# Nanobody swaps against a Blastocystis trafficking protein particle complex subunit

Target, the trafficking protein particle complex subunit from Blastocystis: MEDQPSTISAELLSLTYGAFISQIVKDYEDVTEINKQIDLLGYNMGLRLVEDYLSKTHTRGIKSFQATCQDVASKAFPMYTGVEASVENWNSDEQSCILRFTNNPLTLYVEIPDELKGIHYSGVYCGVIRGALEMIHMKVECVFKEDMLLGAPANEIKIRFIEYLDDSTQYMLDDE

Starting nanobody, numbered sequentially along its chain: EVQLVESGGGLVQAGGSLRLSCVASGIDISNDTLAWYRQPPGNERDWVATIDDDKIYYADSVKGRFTVSRDNAKNTLYLQMNSLEPEDTATYYCWDQIVQIWGQGTLVTVSS

The two are predicted to dock like this:
Amino acid sequence: MEDQPSTISAELLSLTYGAFISQIVKDYEDVTEINKQIDLLGYNMGLRLVEDYLSKTHTRGIKSFQATCQDVASKAFPMYTGVEASVENWNSDEQSCILRFTNNPLTLYVEIPDELKGIHYSGVYCGVIRGALEMIHMKVECVFKEDMLLGAPANEIKIRFIEYLDDSTQYMLDDE
Amino acid sequence: EVQLVESGGGLVQAGGSLRLSCVASGIDISNDTLAWYRQPPGNERDWVATIDDDKIYYADSVKGRFTVSRDNAKNTLYLQMNSLEPEDTATYYCWDQIVQIWGQGTLVTVSS
Repeated sequence: MEDQPSTISAELLSLTYGAFISQIVKDYEDVTEINKQIDLLGYNMGLRLVEDYLSKTHTRGIKSFQATCQDVASKAFPMYTGVEASVENWNSDEQSCILRFTNNPLTLYVEIPDELKGIHYSGVYCGVIRGALEMIHMKVECVFKEDMLLGAPANEIKIRFIEYLDDSTQYMLDDE
Repeated sequence: EVQLVESGGGLVQAGGSLRLSCVASGIDISNDTLAWYRQPPGNERDWVATIDDDKIYYADSVKGRFTVSRDNAKNTLYLQMNSLEPEDTATYYCWDQIVQIWGQGTLVTVSS
């Protein structure tokens, strides 16, 4: 394997995402349906990204939800977006945390027409996290709480653990 | 215009039951992942239950007492709440995870 773990250029990521969004907008006229397609795009990306992540990091065990969220922020985010994120406000009673990041490369070169203001361009992150964690047997919910595109000082996603999924799958990890 | 509108909240004595409804308009929720959340006074919103396809997930605090169902013909999500306790007092919200929209909430007060 000649490739090394690397970050994706924010410019390339933003242009690629922008192209996908443009195609979705052309194919679907309704903002609600566009937002559903953005979520689906993220979910499918997450399924693929977690397989790549596990291969590159040689991960061999099942981690706790809290440890997984920390890996998302400190390892996966920089690896795939070039942006460091932090896990904040861990709540052990809810099994939830806030994923916080202050730079959003996906929206760097995207122009939002006024008639499409209801589109959640950053919503793809929720889909990605959900798809990735489901692939490793964690059912979660992701709420996009704060979005810098809407004037917030940072992006914040609340990730809440729901349940471990059935471990009868063939991707069950050994030892944690 | 896309809306989720909750109803059915009210005052009930401990041990009682209520059924909440969440009616969607401007969006077809029959294939969406939907959830109930609740916000106790002075606190953050807490997860209650999620329906995803035919699978339903419940918070430990409500398992066995609350039941989620969906009526696709009416584009409506339900929460049947039985054996209510004062700790269940909260504003209950319906949420569509796929498009990240919330209802306005319905207040449930459980008195001892």

Every structure and outcome here is computed, and none comes from a binding measurement.

## Design 1: Y57→M

In the binder's CDR2, Y57 lies against target K139, I162 and E163. Can methionine take its place?

Prediction: The swap is expected to hurt badly. M57 reaches only I162, suggesting that this patch needs the ring's breadth.

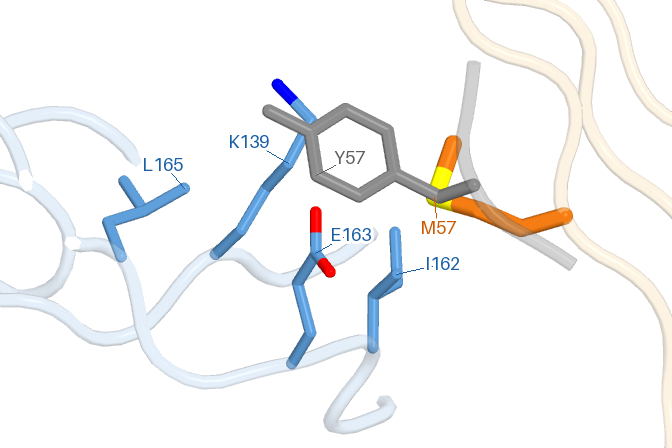
Y57→M near target K139, I162 and E163, with the old side chain gray, the new one orange and target residues blue. Only one of the repeated predictions is pictured each time, with dashes for its possible hydrogen bonds; only those that persist from model to model count as bonds in the text.

## Design 2: A35→R

Binder A35 in CDR1 just grazes target E141. What does arginine do here?

Prediction: By the score, this design is far inferior. It has no reliable pose, perhaps because arginine cannot fit, despite its complementary charge.

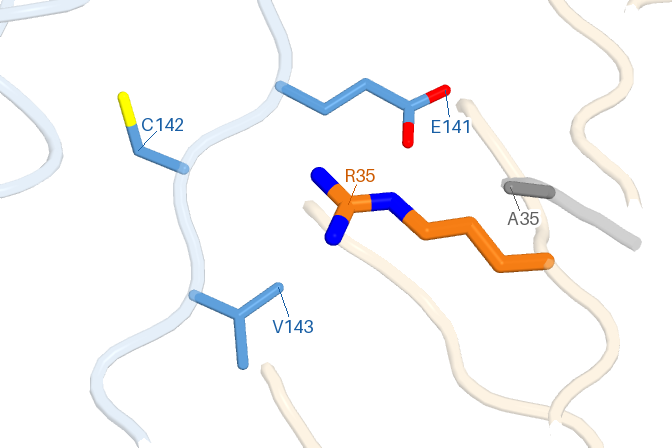
A35→R beside target E141, C142 and V143.

## Design 3: D32→T

Binder D32 in CDR1 forms a salt bridge with target K36. How does neutral threonine compare?

Prediction: It is expected to help, and this becomes the parent sequence. Threonine makes no lasting contact, and binder I27 and D28 lose theirs. Elsewhere, binder V2 meets target T32, while W47 and Y57 gain hydrogen bonds to target E94 and E163. The benefit may be indirect.

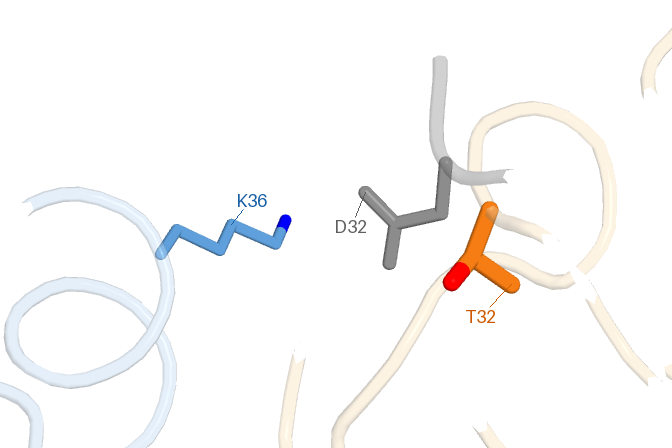
D32→T beside target K36.

## Design 4: T33→M and K55→Q

Binder T33 in CDR1 brushes target E141, and K55 in CDR2 forms a salt bridge with target E163. What if both change?

Prediction: The pair is inferior to the parent sequence by the score. M33 rests against target K139 and E141, but Q55 loses the bridge, which may outweigh the added packing.

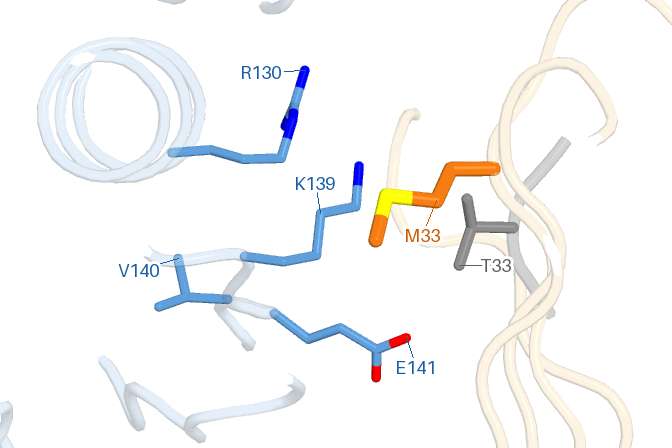
T33→M near target K139, V140 and E141.

## Design 5: K55→Q

What happens when only binder K55, the partner of target E163, becomes glutamine?

Prediction: Expect it to hurt greatly. Q55 finds no stable partner, so the charge pair seems important. The milder loss in design 4 suggests that M33 compensated in part.

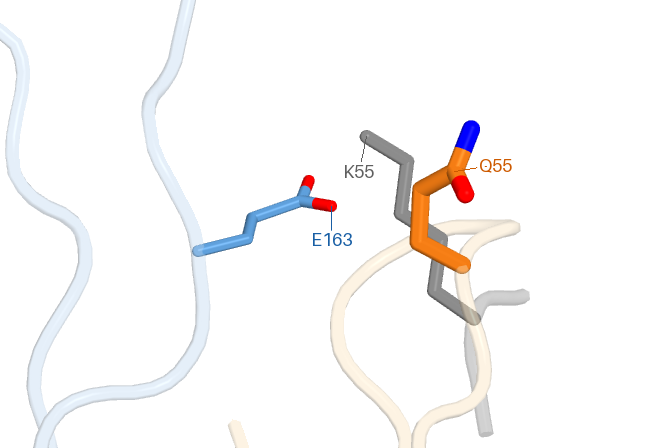
K55→Q beside target E163.

## Design 6: T50→I

Binder T50 in CDR2 touches target E141 and hydrogen-bonds to it. Will isoleucine serve?

Prediction: The score marks it as much inferior, and no dependable pose emerges. Replacing the hydroxyl with a larger hydrocarbon group probably deprives E141 of a polar partner.

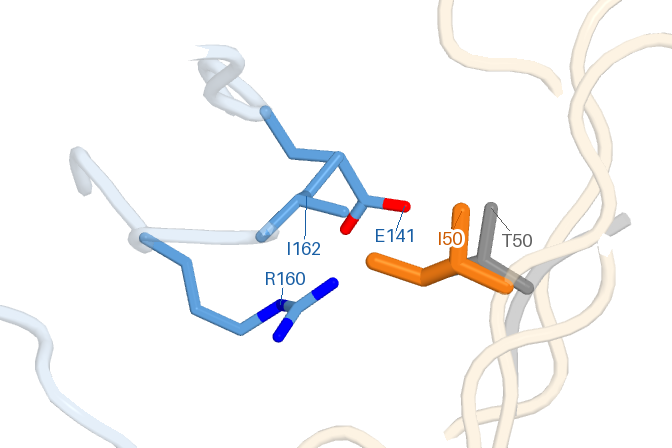
T50→I, overlaid on the parent's pose, near target E141, R160 and I162.

## Design 7: T33→Y and I98→V

Binder T33 lightly touches target E141, while I98 in CDR3 sits against target K36 and D39. How do tyrosine and valine fare?

Prediction: Together they are expected to hurt severely. Y33 hydrogen-bonds to E141 and V98 keeps both neighbors, but binder T50 stops packing against E141. The ring may crowd T50, though neither swap is isolated.

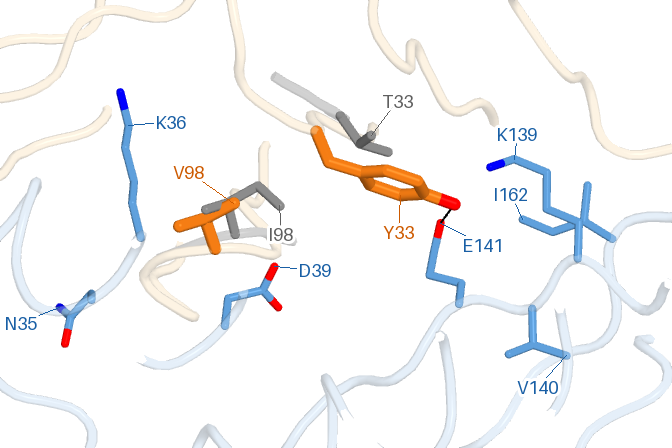
T33→Y and I98→V near target K36, D39 and E141.

## Design 8: T33→M and V99→T

Binder T33 skims target E141. V99 in CDR3 touches target T32 and N35 and makes a backbone hydrogen bond with target H120. What follows from swapping both?

Prediction: This design is superior by the score, so both swaps enter the parent sequence. M33 spans target E141 and I162, while T99 shifts to target K36. Flexible methionine may fill spare room, but the credit cannot yet be divided.

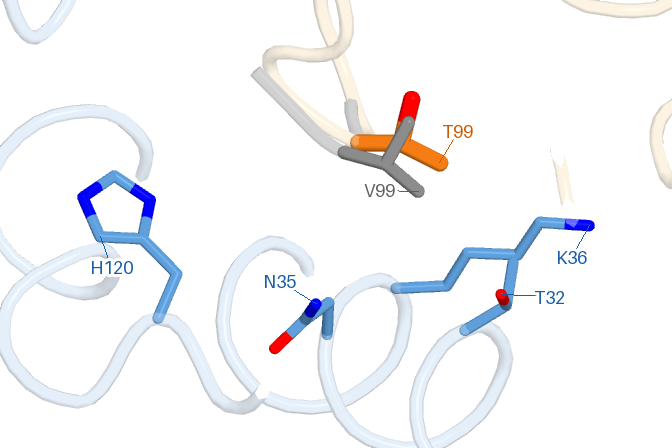
V99→T near target T32, N35, K36 and H120.

## Design 9: M33→K and K55→I

Binder M33 covers target E141 and I162, and K55 pairs with target E163. Can the positive charge move from position 55 to 33?

Prediction: The move is expected to hurt considerably, leaving the pose uncertain. It removes a salt bridge and puts a charge near hydrophobic I162, and either could be responsible.

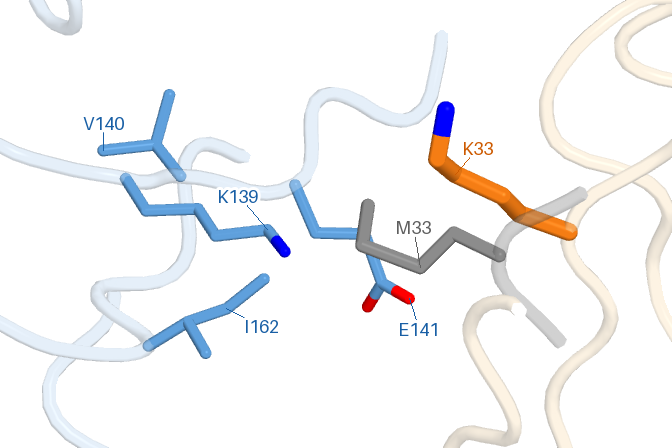
M33→K near target K139, E141 and I162.

## Design 10: Q97→W and I98→E

In the binder's CDR3, Q97 touches target R130 and hydrogen-bonds to the target C142 backbone, while I98 meets K36 and D39. How do tryptophan and glutamate compare?

Prediction: They prove far inferior by the score, with no trustworthy pose. Tryptophan may be too bulky, or D39 may repel glutamate.

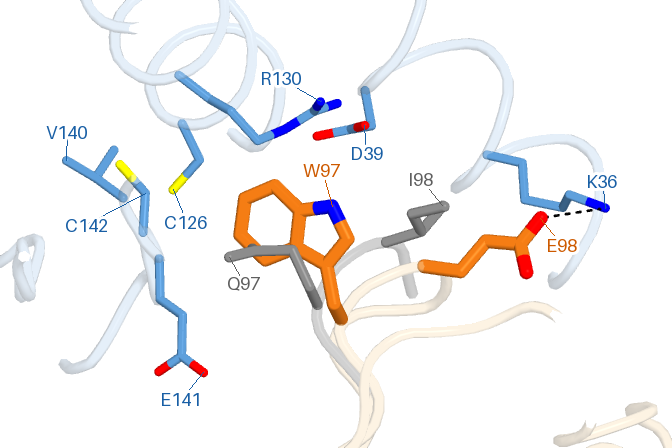
Q97→W and I98→E near target K36, D39, R130 and C142.

## Design 11: K55→R and T99→V

Binder K55 bridges to target E163, and T99 leans on target K36. Are arginine and valine equivalent to them?

Prediction: The combination is expected to hurt a great deal. V99 regains the backbone bond with target H120, but R55 leaves E163 and only grazes target L165 and D166. Binder E44 also loses its salt bridge to target K145. Charge alone seems insufficient to hold E163.

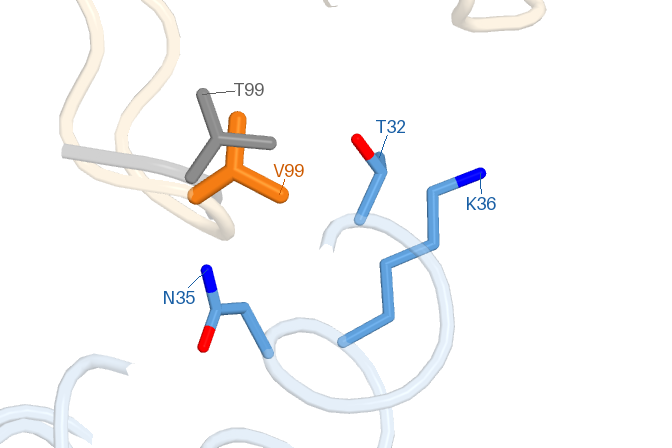
T99→V near target T32, N35 and K36.

## Design 12: K55→Q

Binder K55 still pairs with target E163. How does glutamine do with M33 and T99 present?

Prediction: The result is inferior by the score. Q55 again lacks a lasting contact, supporting a need for the salt bridge.

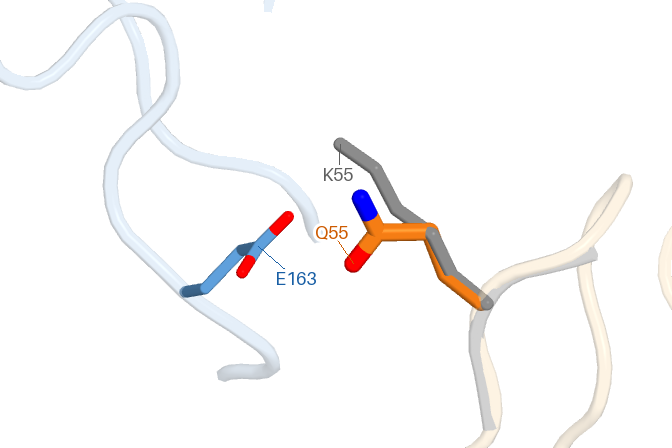
K55→Q next to target E163.

## Design 13: T99→V

Binder T99 rests on target K36. What does restoring valine alone do?

Prediction: Reverting is expected to hurt, although V99 recovers the backbone bond with target H120. Threonine therefore seems to contribute, perhaps because its hydroxyl suits these polar surroundings. The greater loss in design 11 suggests that R55 carried its own cost.

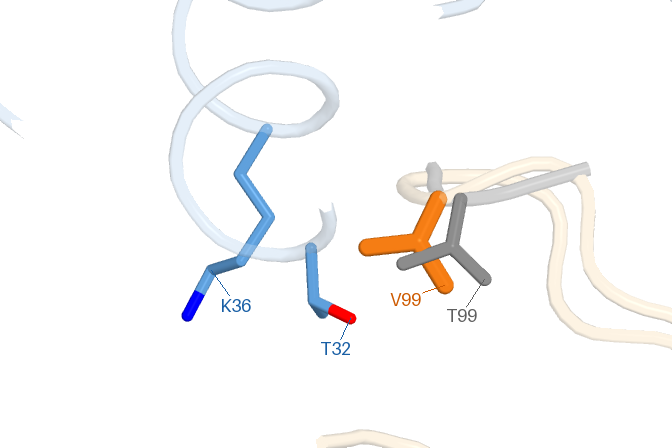
T99→V beside target T32 and K36.

## Design 14: G26→H

Binder G26 in CDR1 has no persistent target contact. What does histidine change?

Prediction: The score rates it superior, and H26 joins the parent sequence. H26 and binder I101 now lie against target T32, while binder V2 leaves it. The ring probably extends coverage of this helix.

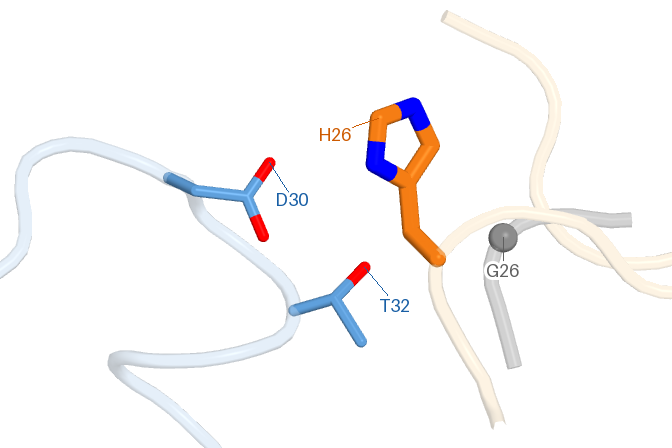
G26→H near target D30 and T32.

## Design 15: I27→S

Binder I27 in CDR1 now presses against target T32. Is the smaller serine enough?

Prediction: It is expected to hurt markedly. S27 only skims target T32 and K36, and binder H26 and I101 both lose T32. Isoleucine's bulk may hold this cluster together.

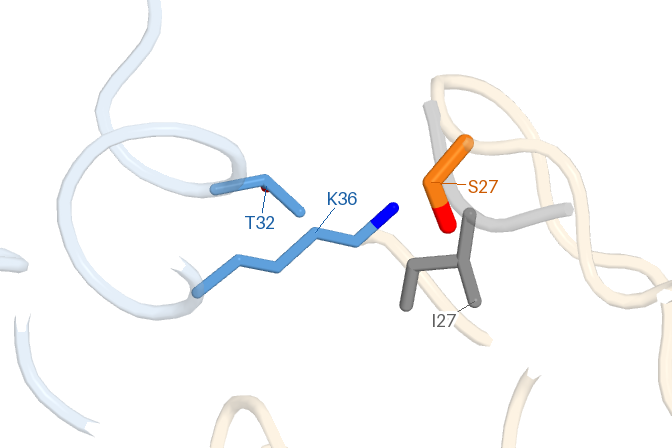
I27→S near target T32 and K36.

## Design 16: Q97→K and T99→W

Binder Q97 touches target R130 and bonds to the C142 backbone. T99 now contacts target T32 and N35, with a backbone bond to N35. Can lysine and tryptophan stand in?

Prediction: This pair is greatly inferior by the score and yields no convincing pose. Repulsion between lysine and R130, or crowding by tryptophan, could explain it.

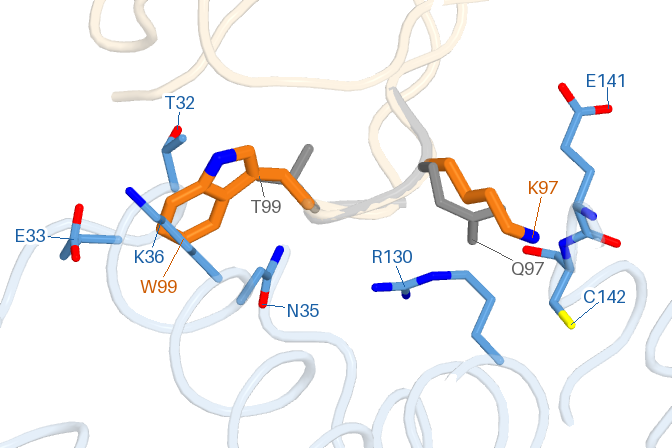
Q97→K and T99→W, overlaid on the parent's pose, near target T32, N35, R130 and C142.

## Design 17: D53→Y

Binder D53 in CDR2 makes no sustained target contact. What does tyrosine bring?

Prediction: The swap is expected to hurt substantially. Y53 gains no partner, and binder H26 and I101 lose target T32. The local contacts do not explain why.

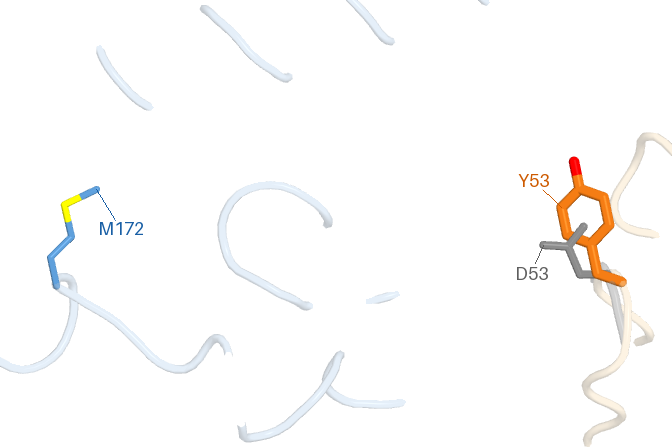
D53→Y with target M172.

## What this target wants from a binder

Design 14 is the overall best. It carries G26→H, D32→T, T33→M and V99→T, has a confidently modelled interface, and is far superior to the start by the score.

Final sequence: EVQLVESGGGLVQAGGSLRLSCVASHIDISNTMLAWYRQPPGNERDWVATIDDDKIYYADSVKGRFTVSRDNAKNTLYLQMNSLEPEDTATYYCWDQITQIWGQGTLVTVSS

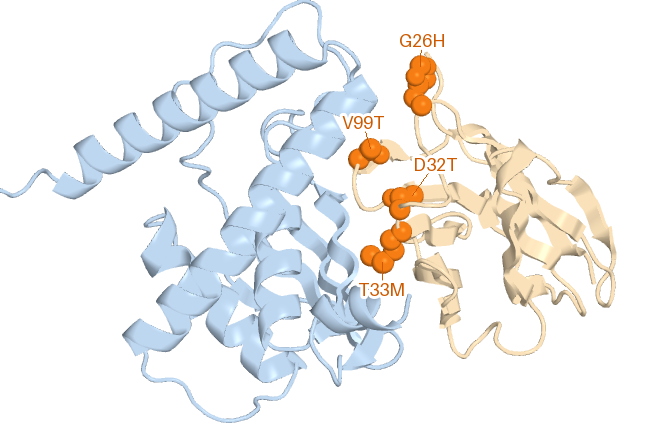
The final complex, with the target pale blue, the binder pale orange and the changed side chains as orange spheres.

Along the target's strands, the predictions favor hydrogen-bond donors around E141, supplied by binder Y37 and T50, with flexible M33 packing alongside. Lysine at binder position 55 and tyrosine at 57 suit target E163 and I162. Binder Q97 and Q100 hydrogen-bond to the target backbone at C142, and W95 and W102 cover V143. Binder E44 and D52 pair with target K145 and K139. Several of these, including both tryptophans, were never varied.

On the target helix bearing T32, N35 and K36, the predictions favor histidine at binder position 26, bulky hydrophobic I27 and small polar T99, with I98 and I101 adding packing. Binder position 32 does better with threonine than with aspartate, despite the lost salt bridge.

The predictions argue against replacing binder K55, shrinking I27, removing the ring at 57 or the hydroxyl at 50, and placing arginine at 35 or tyrosine at 53. Bulky or charged swaps at 33 and 97–99 also look risky, though they were tried only in pairs.